# Reworking a Nanobody Interface with the Phosphocarrier Protein HPr

The target is the phosphocarrier protein HPr from Bacillota, and the binder is a nanobody; residues are numbered sequentially along each chain.

Target, HPr: MTQRTVTIKTSLDARQAAYFVQTASKFNSEIQVSVEDKKINAKSIMGTIALNMKEGQTATIFADGADEALAVEELAAVLC

Binder, starting nanobody: QVQLQESGGGLVQAGGSLRLSCAASGNTSSILVTGWYRQAPGKEREFVAGILVNGITDYADSVKGRFTISRDNAKNTVYLQMNSLKPEDTAVYYCAVLASSGRGRSLRFSYWGQGTQVTVSS

Folding the sequences together gives this model.
Amino acid sequence: MTQRTVTIKTSLDARQAAYFVQTASKFNSEIQVSVEDKKINAKSIMGTIALNMKEGQTATIFADGADEALAVEELAAVLC
Amino acid sequence: QVQLQESGGGLVQAGGSLRLSCAASGNTSSILVTGWYRQAPGKEREFVAGILVNGITDYADSVKGRFTISRDNAKNTVYLQMNSLKPEDTAVYYCAVLASSGRGRSLRFSYWGQGTQVTVSS
């Protein structure tokens, strides 16, 4: 399992939230994202919407699987 | 400005099937997620299923394996195939859309249909 913490550079609008889910879905790893004590499945559109990621918040990306390192790297790049 | 029209609701026996349709019109290129929600009497509205513009689907646990969401891009129509229906599926079903907003940065379903009644008799 690997994790990475980033500061969100730009609040996610609907298009960017959809893109985040699309990006997460490319990977085999189980992926979760935590913001302000909410933790959700990054491959869930409803979970990602509920997270409501805003500029300046801290997000922690958790990935567990064969592609976990690439998963955290690419998802971090979407957020920062 | 997206308008949504649901159809396909009705009365069905337990174990039966229905297919709901949600036809979208207006600025349909702005649609990012189409979802189905339901509300039974005395209960809060709950998520049923959603489909992302790229085809990724999401389902409530209570309907997984029984309901299938799909989309026909040529018709701007999203379908909810409901199989193995149970009395507890009885509700008003709403189609809703999360669209890219030209002004807002909000992540909320902004456009809703009028709802269609589904009644499953035992």

All structures here are computed models, and the binding outcomes are estimates derived from them; none of it has been measured in the laboratory.

## 1. L32I and L107A

The first variant combined L32I in CDR1 with L107A in CDR3, and it is expected to be a much weaker binder than the starting design. There, binder L32 lay against target A14 and R15, while L107 sat among D13, A14, A17 and I49. With both mutations, the model found no reliable placement for the nanobody. Alanine's small side chain probably leaves much of that helix-side surface uncovered, but the two mutations were not separated. The starting design remained the parent.

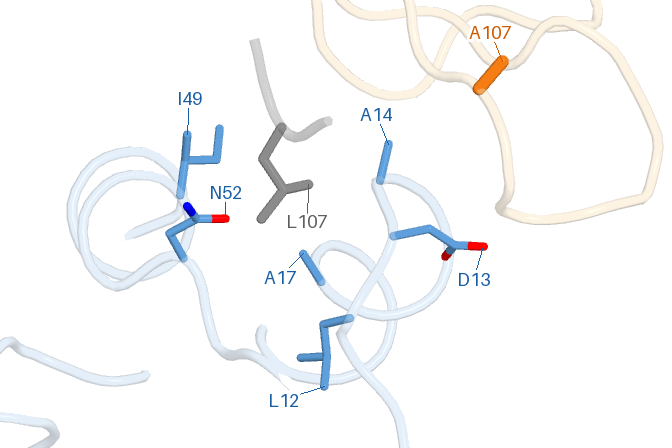
Close-up of L107A laid onto the parent's pose, with the old side chain in gray, the new one in orange, and target residues including D13, A14, A17 and I49 in blue. Throughout, dashed lines are the polar contacts of just the one model drawn; the text goes by what most predictions agree on, which may be fewer bonds.

## 2. L32E and L107P

The same two positions were changed again, to L32E and L107P, and this variant comes out ahead of the parent in the prediction. Binder E32 still covered A14 and R15 and added a salt bridge to R15, a natural pairing of opposite charges. P107 kept D13, A14 and I49 but lost A17. Nearby, S106 gained hydrogen bonds to N52 and K54, and F109 gained contact with I49. The gain belongs to the pair, since neither mutation was tested alone. This variant became the parent.

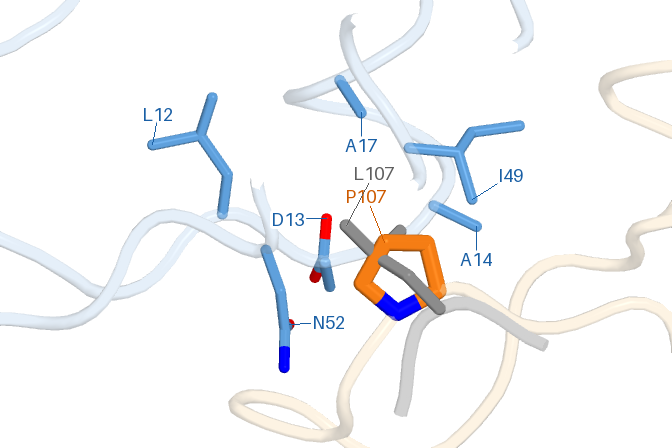
Close-up of L107P, with target residues including D13, A14, A17 and I49.

## 3. G104H and R105A

Two neighbors in CDR3 were mutated together, G104H and R105A, and predicted affinity falls. In the parent, G104 brushed S11 and D13, and R105 ran loosely past L12, D13 and A14. H104 made no lasting contact, A105 kept only light touches on L12 and D13, and the unmutated P107 lost A14. Removing arginine's positive charge near acidic D13 may have contributed. The parent was unchanged.

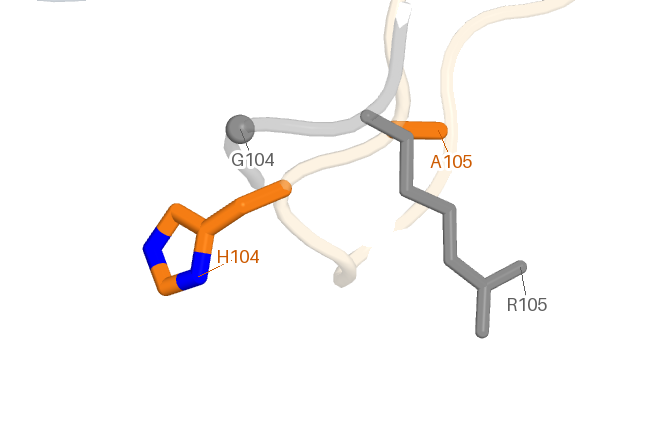
Close-up of G104H and R105A, with no target residue close enough to be drawn.

## 4. D58N and R103S

D58N in CDR2 was paired with R103S in CDR3, a combination predicted to be severely damaging. Binder D58 had been richly connected: a hydrogen bond to S44, others to the backbone of I45 and M46, and packing against S44 and I45. R103 only skimmed D13. The variant gave no trustworthy pose, so no replacement contacts can be read. Each mutation removed a charge, which may have weakened polar attraction, though their shares cannot be divided. The parent stayed in place.

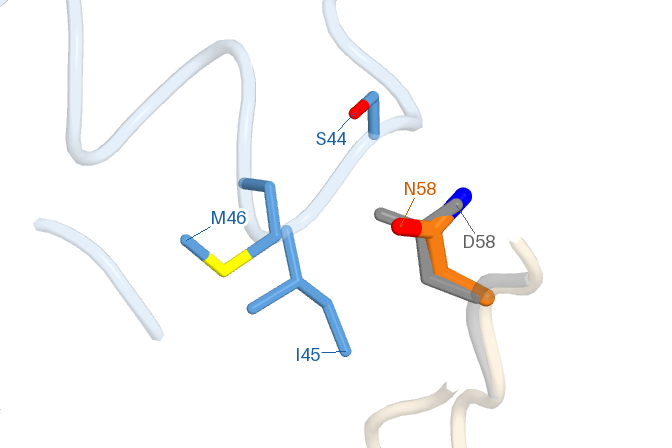
Close-up of D58N laid onto the parent's pose, with target residues S44, I45 and M46.

## 5. L52T and I56V

Within CDR2, L52T and I56V were introduced together, and the modelled interaction gets stronger. L52 had packed on A18, V21 and I45. T52 gave up A18 and V21, kept I45, and gained both packing and a hydrogen bond with Q22. V56 stayed against Q22 and also reached S25. A plausible reason is that threonine, unlike leucine, can offer a polar group to the glutamine. The pair was carried forward as the new parent.

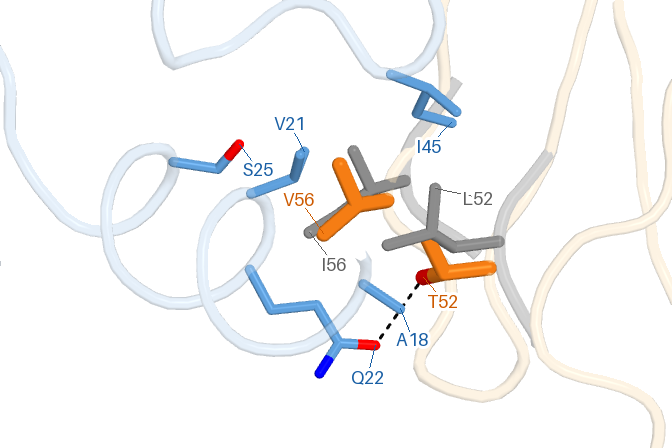
Close-up of L52T and I56V, with target residues A18, V21, Q22, S25 and I45.

## 6. V56I and G104E

This variant restored isoleucine at one position, V56I, and added G104E in CDR3. It is expected to be a far weaker binder than the parent. I56 lost its firm packing on Q22 and S25, leaving faint contacts with V21, S25 and K43. T52, though unmutated, lost its hydrogen bond and packing with Q22. E104 retained only a slight contact with D13, where two negative charges would tend to repel. The parent was kept.

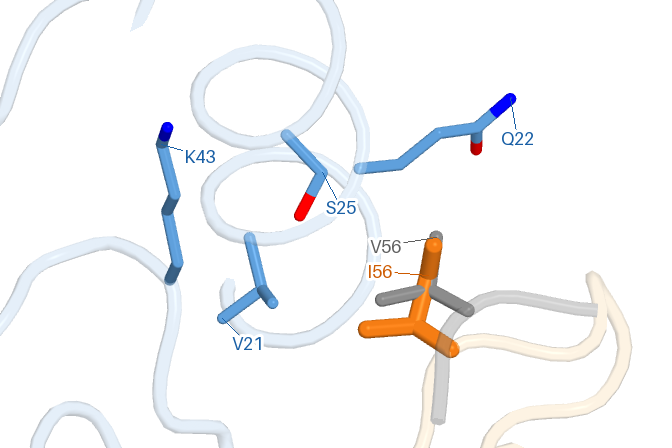
Close-up of V56I, with target residues V21, Q22, S25 and K43.

## 7. V56T and P107F

V56T in CDR2 and P107F in CDR3 were tried together, and predicted affinity drops sharply. Parent V56 packed on Q22 and S25, while P107 lay against D13, A14, A17 and I49. The modelled complex lost its definition, so neither new side chain has a dependable set of contacts. Phenylalanine is much larger than proline and may not fit the same space, but threonine's part in the failure is unresolved. The parent carried on.

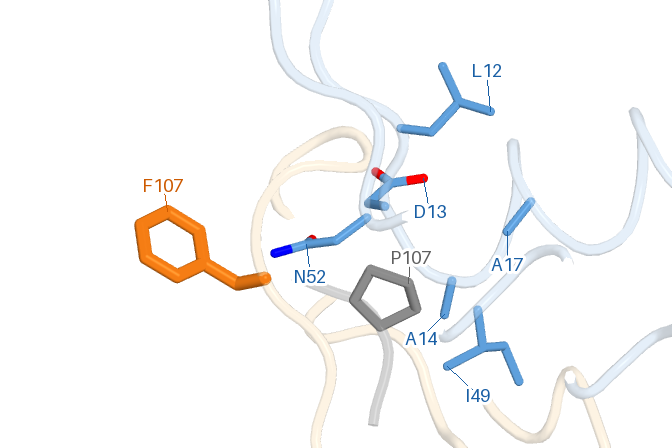
Close-up of P107F laid onto the parent's pose, with target residues including D13, A14, A17 and I49.

## 8. V56S and T57Y

Next came the adjacent CDR2 mutations V56S and T57Y, which put the variant far behind the parent in the prediction. V56 had been packed against Q22 and S25; T57 merely grazed I45. No dependable arrangement emerged for the mutated complex. Serine is smaller and more polar than valine, so it probably offers less packing, while the bulky tyrosine may have added trouble of its own. The parent did not change.

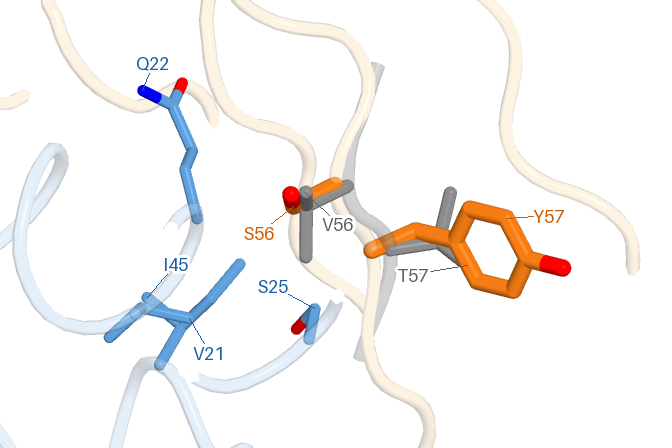
Close-up of V56S and T57Y laid onto the parent's pose, with target residues V21, Q22, S25 and I45.

## 9. N54L and S110N

N54L in CDR2 and S110N in CDR3 made up this variant, which is predicted to be advantageous. N54 had packed on Q22. L54 preserved that packing, and its backbone formed a hydrogen bond to the same glutamine. Position 110 had no stable target contact before or after. Leucine's larger nonpolar surface may suit the carbon-rich part of Q22, although an indirect effect of N110 cannot be excluded. The variant became the parent.

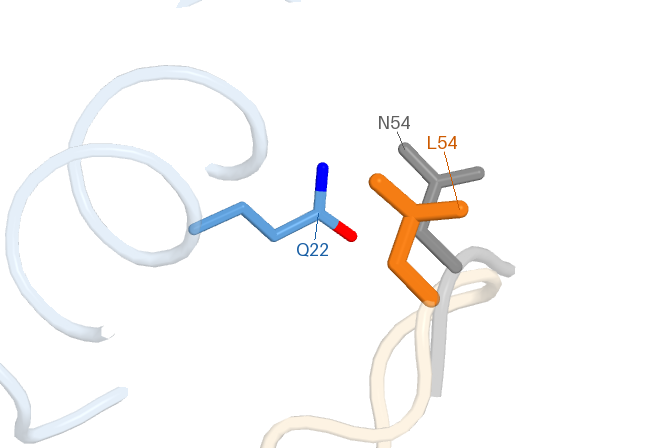
Close-up of N54L, with target residue Q22.

## 10. T52L and S106D

The pair T52L, which restored leucine in CDR2, and S106D, in CDR3, is predicted to be strongly damaging. In the parent, T52 hydrogen-bonded to Q22 and packed on Q22 and I45, while S106 hydrogen-bonded to N52 and K54. The variant's pose was too uncertain to show what replaced them. Leucine's side chain cannot hydrogen-bond to Q22, a likely cost. Aspartate's failure is less obvious, because its charge is opposite to that of K54. The parent was retained.

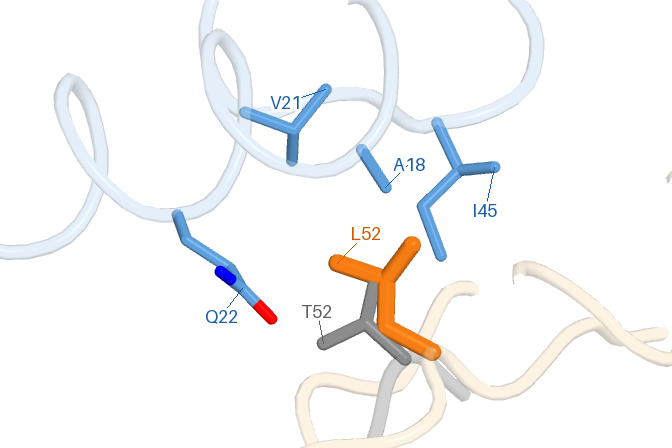
Close-up of T52L, with target residues A18, V21, Q22 and I45.

## 11. G104S and P107A

With G104S and P107A, both in CDR3, the modelled interaction gets much weaker. The backbone of G104 had hydrogen-bonded to D13; S104 only touched that residue. A107 still approached D13, A14, A17 and I49, plus L12, but loosely, consistent with a side chain smaller than proline's. S106 lost its hydrogen bonds to N52 and K54, while F109 gained contact with I49, evidently too little to compensate in the prediction. The parent remained.

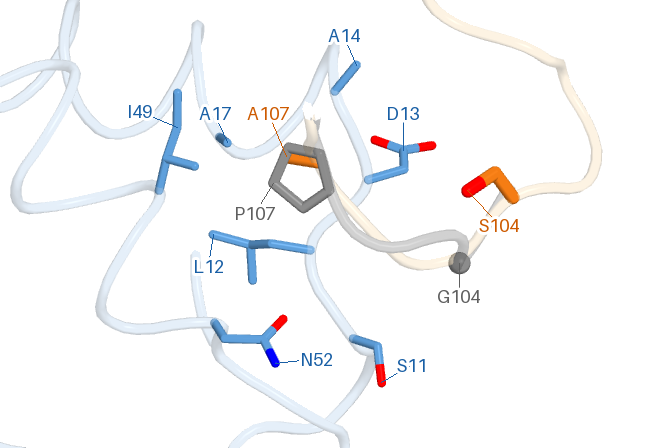
Close-up of G104S and P107A, with target residues including D13, A14, A17, I49 and N52.

## 12. I51W and P107I

I51W in CDR2 joined P107I in CDR3, and the variant is expected to bind far more weakly than the parent. I51 had made only marginal contact with I45, whereas P107 was well packed on D13, A14, A17 and I49. The model could not place the altered binder with confidence. Tryptophan's bulk may have disturbed CDR2, but the contacts do not show which mutation mattered more. The parent held its place.

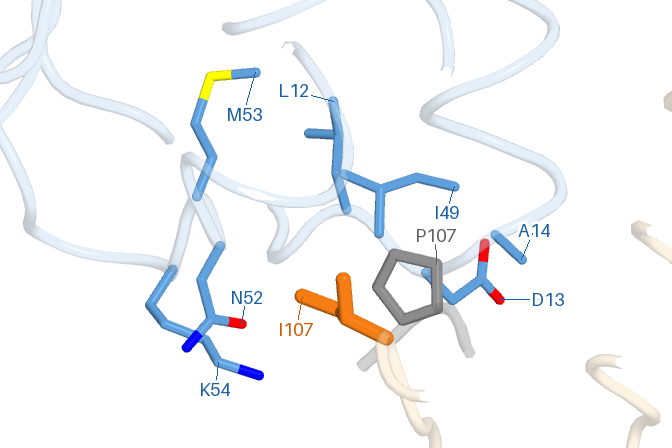
Close-up of P107I, with target residues including D13, A14, I49 and K54.

## 13. G50T and L54R

Two CDR2 mutations, G50T and L54R, were combined, and predicted affinity falls steeply. G50 lay at the fringe of I45. L54 packed on Q22, with its backbone hydrogen-bonded there too. These contacts could not be traced in the variant, which lacked a credible pose. Arginine is longer than leucine and charged, so it may be a poor substitute against neutral Q22; the effect of G50T remains unseparated. The parent was not replaced.

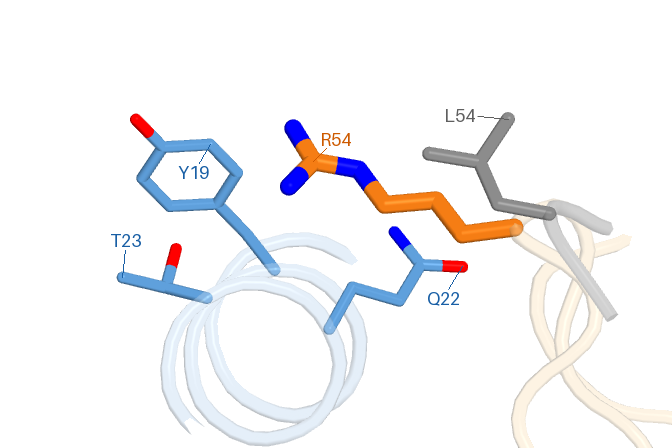
Close-up of L54R laid onto the parent's pose, with target residues Y19, Q22 and T23.

## 14. G50Y and L98I

G50Y in CDR2 and L98I in CDR3 were tested as a pair, which falls far behind the parent in the prediction. G50 was only lightly in touch with I45, while L98 packed on A14 and I49. The docking became indefinite in the model. Replacing glycine with tyrosine adds a great deal of bulk beside I45, a likely source of strain. Isoleucine is close to leucine in size, so its contribution is harder to judge. The parent stood.

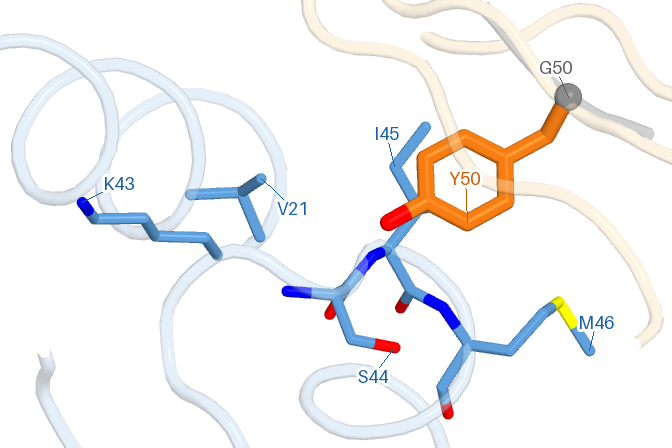
Close-up of G50Y laid onto the parent's pose, with target residues including S44, I45 and M46.

## 15. T57N and R103N

T57N in CDR2 and R103N in CDR3 produced a variant expected to be a weaker binder, though not drastically so. N57 touched I45 as lightly as T57 had. R103's slight contact with D13 disappeared with asparagine. Losing a positive charge near that acidic residue may explain some of the decline, but the contact changes are small and give no firm account. The parent was unchanged.

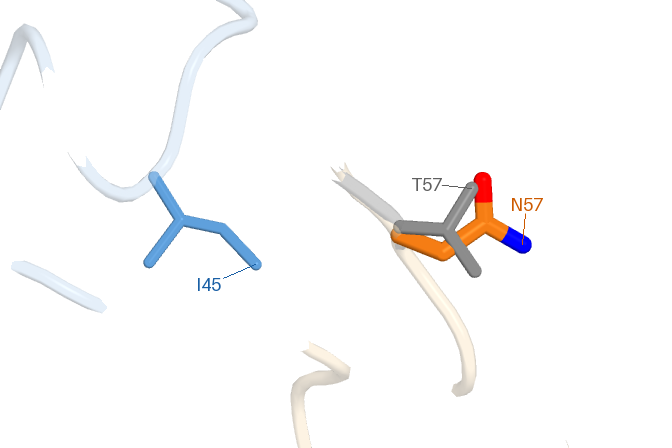
Close-up of T57N, with target residue I45.

## 16. A99T and F109L

Both mutations in this variant, A99T and F109L, lay in CDR3, and together they are predicted to be highly damaging. A99 had brushed A14, and F109 had packed on M46. The mutated complex settled into no reliable pose. Leucine lacks the broad aromatic ring that phenylalanine presents to methionine, a plausible loss, but A99T may also have contributed. The parent was kept.

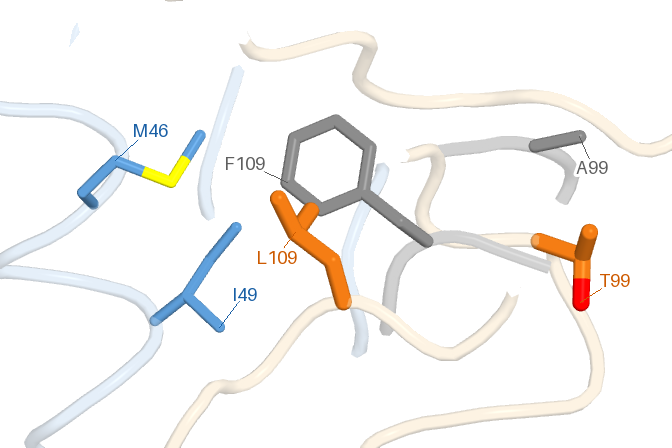
Close-up of A99T and F109L, with target residues M46 and I49.

## 17. E32R and S106G

E32R in CDR1 and S106G in CDR3 gave a much weaker modelled interaction. The parent's E32 packed on A14 and R15, although its earlier salt bridge was no longer present. In the variant the nanobody adopted a different pose: R32 packed on and formed a salt bridge with E74, while G106 lightly touched Y19 instead of hydrogen-bonding to N52 and K54. Repulsion between R32 and R15 may have disfavored the original arrangement. The parent remained in use.

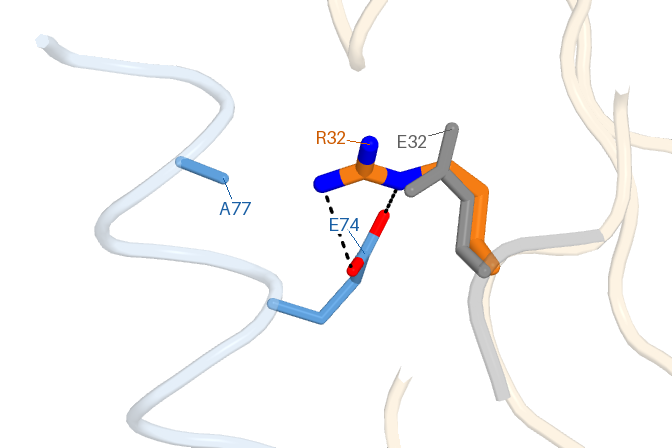
Close-up of E32R with the old binder laid onto the new pose, with target residues E74 and A77.

## 18. E32Q and S106A

The last variant joined E32Q to S106A, and it comes out behind the parent in the prediction by a plain margin. Q32 still packed on A14 and R15. A106 stayed near N52 and K54 but made only slight contact, without the hydrogen bonds of S106. Alanine's side chain cannot form such bonds, a likely reason for part of the loss; the neutral glutamine may account for some as well. The parent was left as it was.

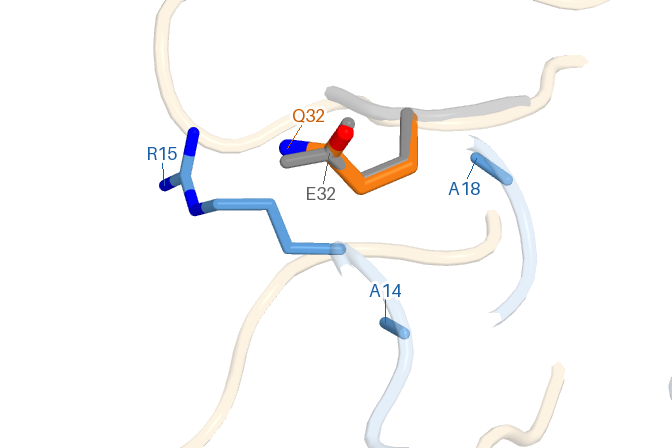
Close-up of E32Q, with target residues A14, R15 and A18.

## The best design

The best design overall is the variant from trial 9, carrying L32E, L52T, N54L, I56V, L107P and S110N. It is predicted to bind far better than the starting nanobody, and its modelled interface is confident.

Binder, final nanobody: QVQLQESGGGLVQAGGSLRLSCAASGNTSSIEVTGWYRQAPGKEREFVAGITVLGVTDYADSVKGRFTISRDNAKNTVYLQMNSLKPEDTAVYYCAVLASSGRGRSPRFNYWGQGTQVTVSS

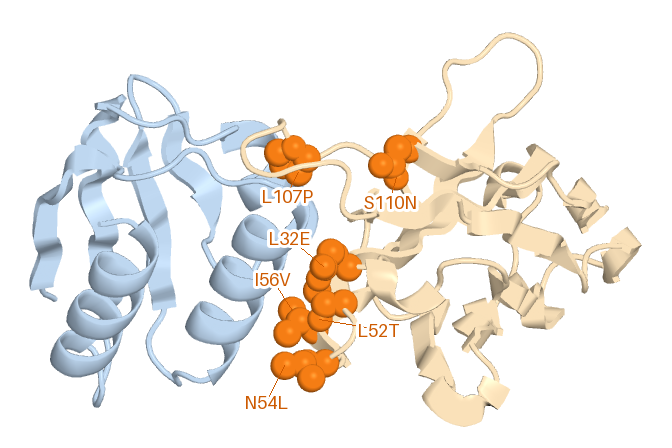
The whole final complex, with the target in pale blue, the binder in pale orange, and the side chains that differ from the start as orange spheres.

## What this target wants from a binder

The predictions favor a nanobody that pairs nonpolar packing with well-placed polar contacts. In CDR3, position 107 faces D13, A14, A17 and I49. Proline was the most favored residue there; alanine, phenylalanine and isoleucine all appeared in poor variants, though always with a partner mutation. L98 against A14 and I49, and F109 against M46, are best kept, with the same caution.

In CDR2, the predictions favor threonine at 52, leucine at 54 and valine at 56, gathered around Q22. Position 52 benefits from a side chain that can hydrogen-bond, 54 from a nonpolar one rather than arginine, and 56 from compact, nonpolar valine rather than serine or threonine. D58 should be preserved for its links to S44 and the backbone of I45 and M46. Bulk at positions 50, 51 and 57 is a risk, although none of these was tested alone.

Near R15, position 32 favors glutamate; arginine accompanied a shifted pose. Serine at 106 suits N52 and K54, and aspartate, glycine and alanine each came with losses. Around D13, it seems wise to keep G104 and the positive charges at 103 and 105, and to avoid adding a negative one. Because every variant carried two mutations, these remain predicted preferences, not proven rules for single residues.